# Mutating a nanobody against YigI

The target was the bacterial medium/long-chain acyl-CoA thioesterase YigI.

Target sequence: MSLTDDFKWVMNAPFLKLLGLEAVGVESGKVVSRLTVREDHHQQNGYVHAGVVGTMADHTAGAASATVMAEGFMPLTIEFKVNLLRPAVGRALVCEAKVLKAGKAVTVAESEVFAEDDNGEHKLVAKATVTLAVVPRR

Starting nanobody, numbered sequentially along the chain: QVQLQESGGGLVQAGGSLRLSCAVSGIIGGLYVVYWYRQAPGKQRELVAIITVWGNTEYADSAKGRFTISRDNTKNTVYLQMDNLKPEDTAVYYCNAYYFLKRYWGQGTQVTVSS

A model of the two together, with the target as the first chain:
Amino acid sequence: MSLTDDFKWVMNAPFLKLLGLEAVGVESGKVVSRLTVREDHHQQNGYVHAGVVGTMADHTAGAASATVMAEGFMPLTIEFKVNLLRPAVGRALVCEAKVLKAGKAVTVAESEVFAEDDNGEHKLVAKATVTLAVVPRR
Amino acid sequence: QVQLQESGGGLVQAGGSLRLSCAVSGIIGGLYVVYWYRQAPGKQRELVAIITVWGNTEYADSAKGRFTISRDNTKNTVYLQMDNLKPEDTAVYYCNAYYFLKRYWGQGTQVTVSS
């Protein structure tokens, strides 16, 4: 199995390099991503900033959506809602995104974000629903 | 099937070097993170080094400056170069691949550093 050009393009965004967000699994309609927590990801109380969590949830959903879109189309986020369920504390964050509905014009996906501790154990810290437009890639 | 196979362990004199290898099979596209752990007799397993999908590295304090983790995606192999070895580095070394919400473990390779 090889990665599609559309998936690779979605995961090559400069902002993901800034955050250190990497794909660690892909299949049709499902993507797993991971980032190593750095000091500059933290908010003022030492938790990972909600912006980092939100970006992770949104982008991973976009990557999952790209795996079910026709060639030459890309996802653009219309909206997403993130519920922050626990303080994000750990050596890494991991996000699993799944497509819930792949419509002709709109895709709906769900993301779950977990914190990974030093033993590799995961604890759910956030859940998001993401609505994405299906648009031609130029 | 995802499988990990470590190699390169053995007996070495203090101050010497070893290169451990972790061959990863059953994962396409290089989208896995590899952790090296070690466990000495009577001690808990401890993290040694991590290399991510894009090649970013992290090291435990005990490994910094002496160990180098690297990867060759054309061979699906991750290496741990261990230099200036000390008797306290004696342990079974395990590689662990994280892929798609699962962790896969190798069988371990013994490293013994004599005085």

All structures and binding effects here came from computation rather than measurement.

## The CDR loops and the target's Arg91

The first mutant combined Leu31Ile, Ile50Trp and Phe100Thr. Leu31 had touched target Val24, and Ile50 target Arg91. Phe100 had covered the target's Gly25, Val26, Glu27, Lys30 and Val32, with a backbone hydrogen bond to Val24. With these mutations, the target was predicted to be held far more weakly. No reliable binding mode emerged. Losing the broad ring contact may have mattered, but no mutation could be singled out.

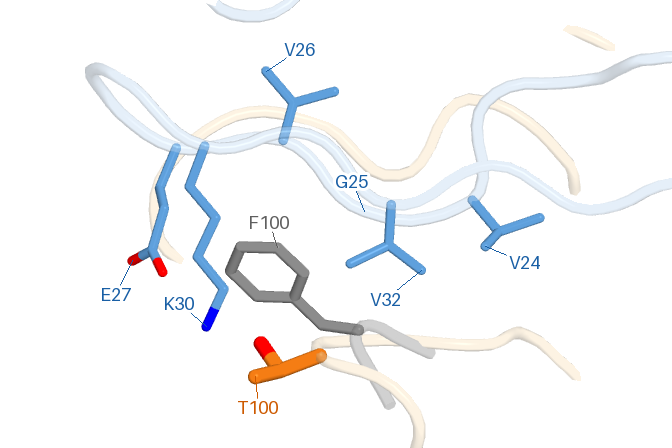
Phe100Thr beside target Val24 to Glu27, Lys30 and Val32, with the old side chain gray, the new one orange and target residues blue. In every panel, a dashed line is a polar contact in that particular model; a bond that most other predictions lack is treated as absent in the text.

Glu58Asp shortened a CDR2 acid that had hydrogen-bonded to target Thr36 and formed a salt bridge with target Arg91. The prediction placed it above the starting design, and it became the template. Asp58 gave up Thr36 but kept the bridge and lay against Arg91. The shorter side chain probably presented its charge with less flexibility to lose.

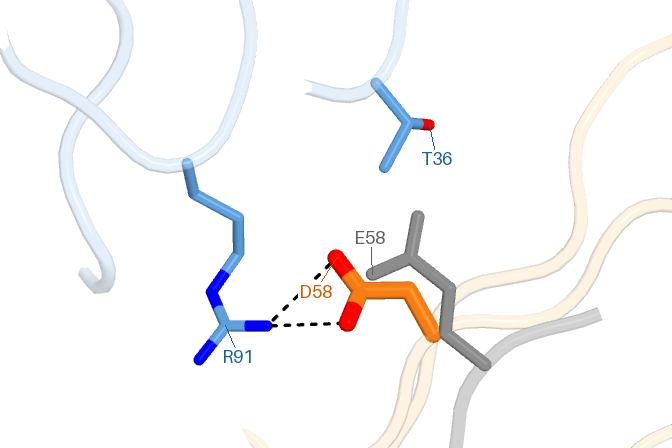
Glu58Asp with target Thr36 and Arg91.

Asp58Gly removed the side chain paired with target Arg91. This hurt predicted binding badly. Gly58 made no lasting contact, and the binder's Tyr35 lost its hydrogen bond to target Glu116. The salt bridge apparently helped position the wider interface.

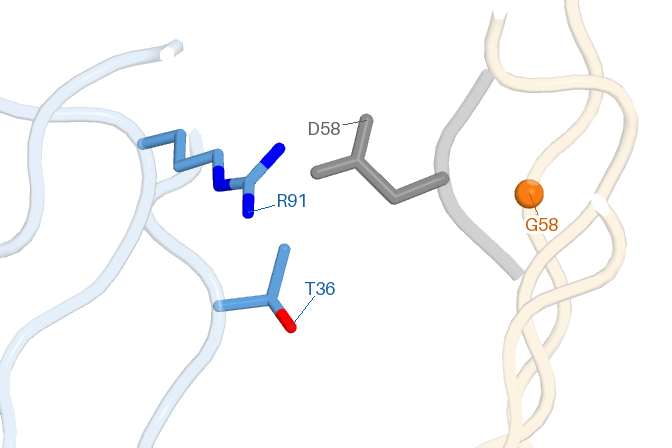
Asp58Gly with target Thr36 and Arg91.

## CDR3 and Tyr35 across the target's strands

Tyr98Ile replaced a ring that had rested on target Val24, Val94 and His122. The computed verdict was severe impairment. The mutant could not be placed with confidence, perhaps because isoleucine, which branches next to the backbone, fitted this spot poorly.

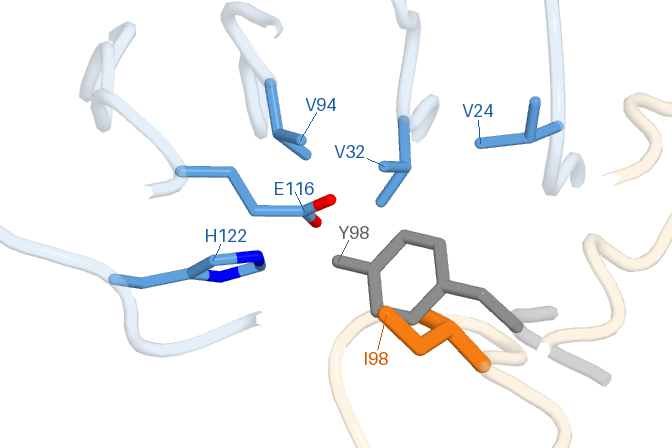
Tyr98Ile with target Val24, Val32, Val94, Glu116 and His122.

Tyr35Phe, Tyr98Phe and Leu101Glu came together. Tyr35 had hydrogen-bonded to target Arg34 and Glu116, Tyr98 had met target Val24, Val94 and His122, and Leu101 had touched target Val32 and Glu96. In the model, the set seemed to hurt binding greatly. Phe98 kept its neighbors, but Phe35, lacking the hydroxyl, only grazed its partners. Glu101 bridged to target Lys30 while sitting near the like-charged Glu96. The lost hydrogen bonds and the repulsion were both plausible causes.

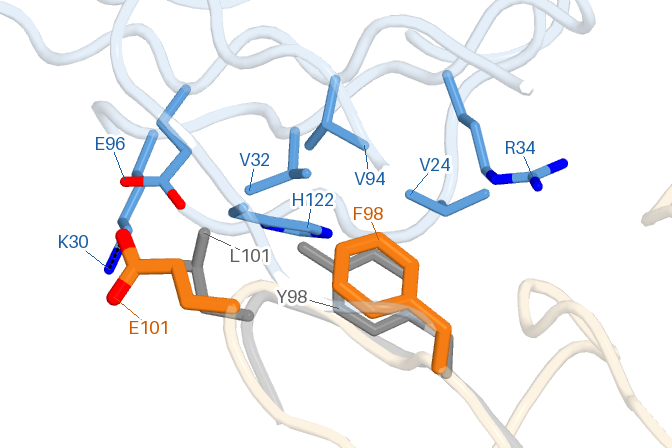
Tyr98Phe and Leu101Glu with target Val24, Lys30, Val32, Arg34, Val94, Glu96 and His122.

Phe100Tyr added a hydroxyl to the ring covering target Gly25 to Glu27, Lys30 and Val32. This form was predicted to perform far worse than the template. Tyr100 gained a hydrogen bond to Glu27 and lost touch with Val26. The hydroxyl may have displaced the ring, though such small contact changes hardly explained so large a drop.

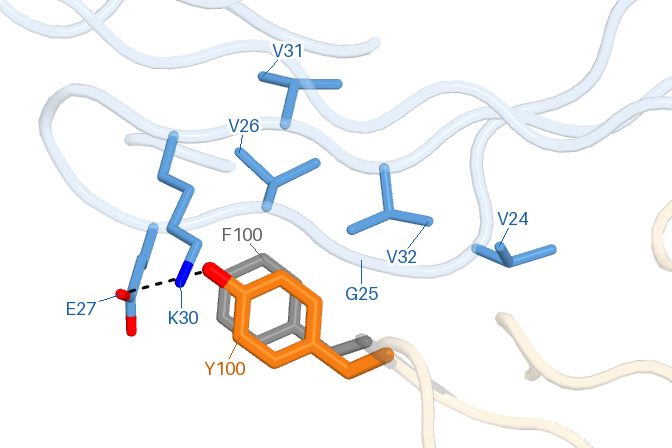
Phe100Tyr with target Val24 to Glu27 and Lys30 to Val32.

Tyr35Gln changed the CDR1 residue bonded to target Arg34 and Glu116. With it, the expected hold on the target was weaker. Gln35 engaged neither, and the binder's Val33 lost its contacts with target Val24 and Arg34. Glutamine can form hydrogen bonds, but probably lacked tyrosine's reach and rigidity.

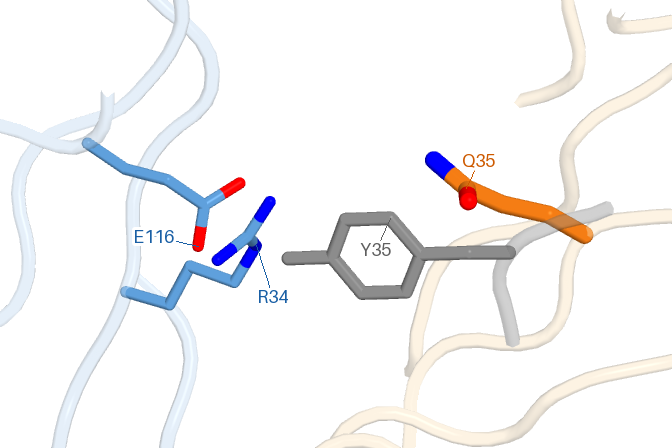
Tyr35Gln with target Arg34 and Glu116.

## The charged rim and CDR2

The next mutant carried Asp58Asn, Phe100Trp and Arg103Phe. Asp58 had paired with target Arg91, and Phe100 had covered the patch around target Val26. Arg103 had bridged to target Glu116 and hydrogen-bonded to the backbone of target Gly120. The calculation put the mutant far below the template. Trp100 preserved the ring's contacts, but Asn58 disengaged and Phe103 merely leaned on Glu116. Losing both salt bridges was the likeliest explanation.

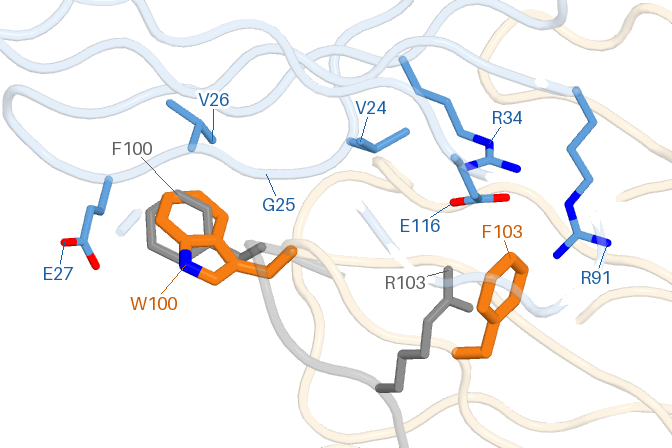
Phe100Trp and Arg103Phe with target Val24 to Glu27, Arg34, Arg91 and Glu116.

Thr52Ile, Asp58Tyr and Leu101Gln altered, respectively, a hydrogen bond to target Glu22, the bridge to target Arg91, and contacts with target Val32 and Glu96. Together they were very harmful to predicted binding. Ile52 and Tyr58 still touched Glu22 and Arg91, but without the polar pairings. Gln101 hydrogen-bonded to Glu96, which apparently could not compensate.

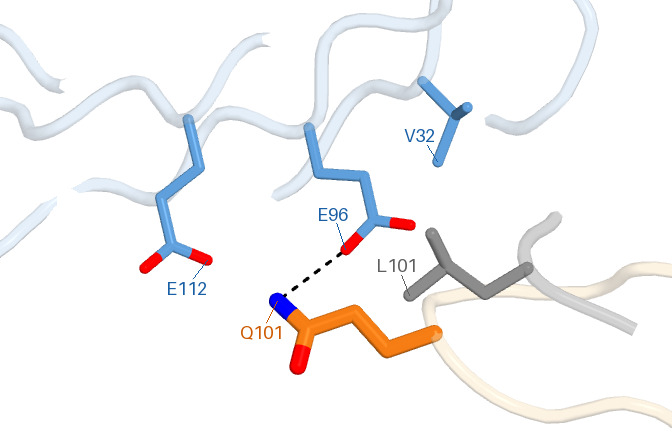
Leu101Gln with target Val32, Glu96 and Glu112.

Val53Pro changed a CDR2 residue that had touched target Glu22 and bonded to it through the backbone. The predicted result was an improvement, and this became the template. Proline, having no backbone NH, gave up that bond and settled against target Val24. The binder's Leu31 gained contacts with target Ala23 and Val24, and framework Tyr37 bonded to the backbone of target Asn119. A stiffer loop and better nonpolar contact may have outweighed the lost bond.

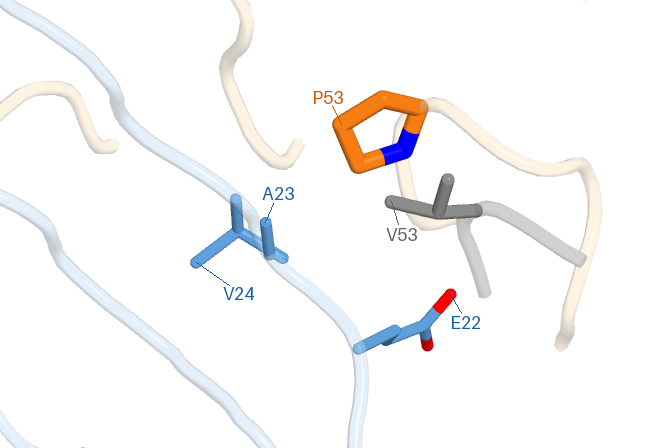
Val53Pro with target Glu22, Ala23 and Val24.

Tyr32Pro, Asp58Leu and Phe100Met followed. Tyr32 had only brushed target Val24, whereas Asp58 had held target Arg91 and Phe100 the patch around target Val26. This combination appeared to damage modelled binding severely. No dependable pose was found. Removing the acid fitted earlier losses at position 58, though the proline or the missing ring could also have contributed.

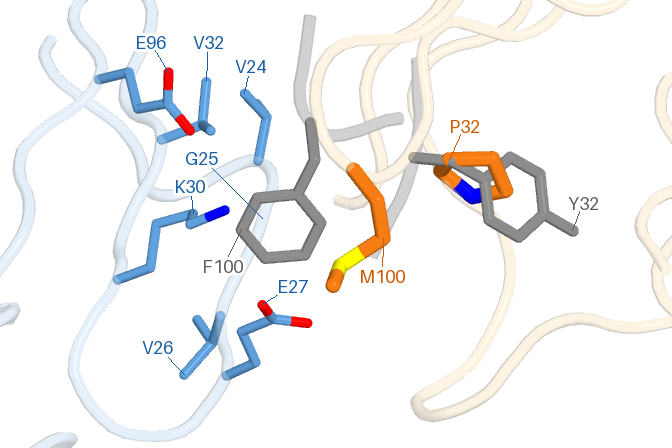
Phe100Met and Tyr32Pro, with the mutant laid onto the earlier design's pose, beside target Val24 to Glu27, Lys30, Val32 and Glu96.

## The center and edges of the binding face

Ile50Ala trimmed a side chain that had only skimmed target Arg34, Arg91 and Glu116. This form performed worse than the template in the prediction. Ala50 made no persistent contact, and framework hydrogen bonds around target Asn119 were rearranged, with a net loss. Isoleucine may have supported neighboring side chains.

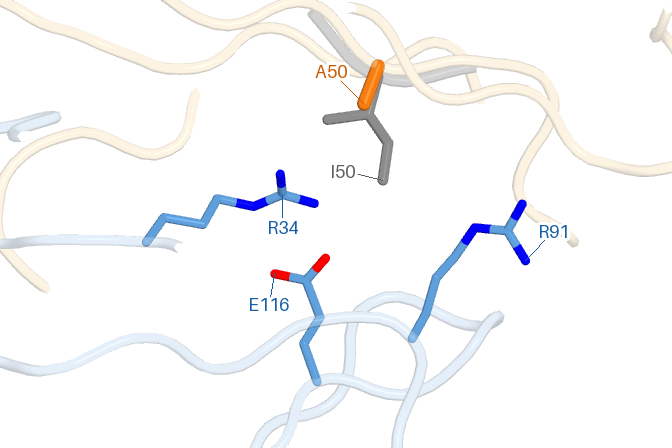
Ile50Ala with target Arg34, Arg91 and Glu116.

Val34Ile, Tyr98Leu and Tyr99His were tested together. Only Tyr98 had consistently engaged the target, touching Val94 and His122 and hydrogen-bonding to the latter. With all three, the target was predicted to be held more tightly, and they passed into the template. Leu98 touched just His122, Ile34 and His99 stayed clear, and the binder's Arg103 gained contact with target Gly120. The contacts did not explain the gain, but position 98 evidently did not require a ring in this setting.

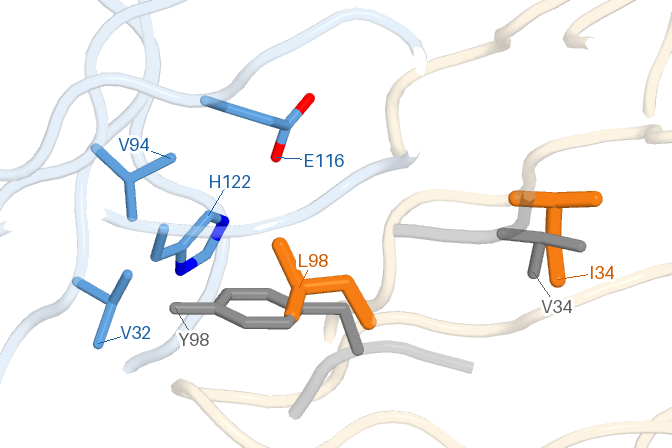
Tyr98Leu and Val34Ile with target Val32, Val94, Glu116 and His122.

Gly29Ile added bulk where CDR1 had just grazed target Met1. The prediction ranked it far beneath the template. Ile29 found no partner, while the binder's Leu31 lost target Val24 and Gly25, and its Tyr35 lost the bond to target Arg34. Glycine probably allowed a loop shape that isoleucine could not adopt.

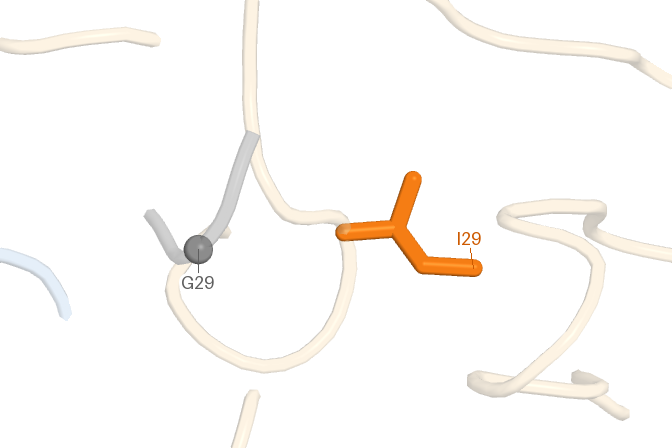
Gly29Ile, with the old binder laid onto the new pose and no target residue near enough to draw.

Trp54Gly, Asn56Arg and Lys102Ser came as a set. Trp54 had touched target Leu3 and Glu22 and bonded to the backbone of target Ala23. Asn56 had hydrogen-bonded to Glu22, and Lys102 had no regular partner. The change was about neutral for predicted binding, so the template stayed. Arg56 formed a salt bridge with Glu22 and Gly54 bonded to it through the backbone, perhaps offsetting the lost ring. Ser102 remained unengaged.

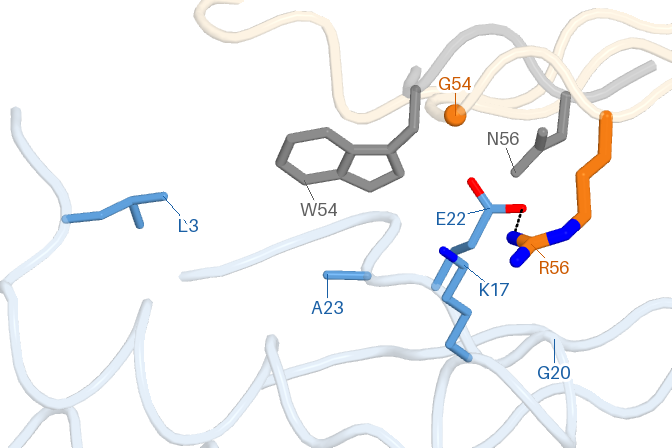
Asn56Arg and Trp54Gly with target Leu3, Lys17, Gly20, Glu22 and Ala23.

## What YigI wanted from a binder

The best design carried Val34Ile, Val53Pro, Glu58Asp, Tyr98Leu and Tyr99His. It was predicted to bind far better than the start, with a confidently modelled interface.

Final sequence: QVQLQESGGGLVQAGGSLRLSCAVSGIIGGLYVIYWYRQAPGKQRELVAIITPWGNTDYADSAKGRFTISRDNTKNTVYLQMDNLKPEDTAVYYCNALHFLKRYWGQGTQVTVSS

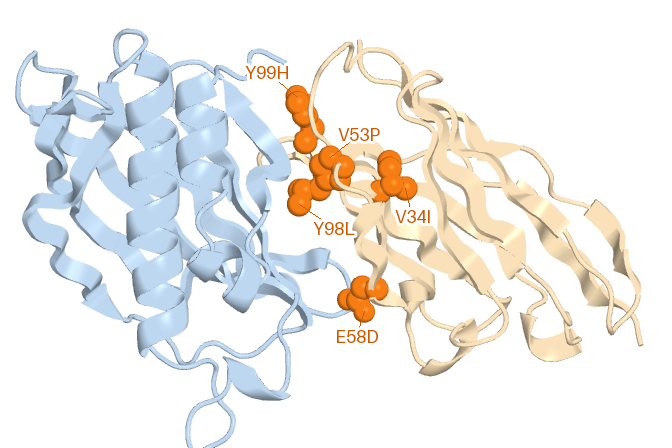
The final complex, with the target pale blue, the binder pale orange and side chains differing from the start as orange spheres.

The predictions favored a short acid at binder position 58 facing target Arg91, tyrosine at 35 spanning target Arg34 and Glu116, and phenylalanine at 100 over the patch around target Val26. They also favored Pro53 against target Val24, which Leu31 and Val33 flanked, with Gly29 and Ile50 probably supporting the fit.

With less certainty, since these changed only in groups, they supported Leu98 beside target His122, Leu101 near target Glu96, Arg103 paired with target Glu116, and hydrogen-bond donors at 52 and 56 for target Glu22.

They argued against an uncharged residue at 58, glutamine at 35, tyrosine at 100, alanine at 50, and isoleucine at 29 or 98. An extra hydrogen bond did not by itself ensure better predicted binding.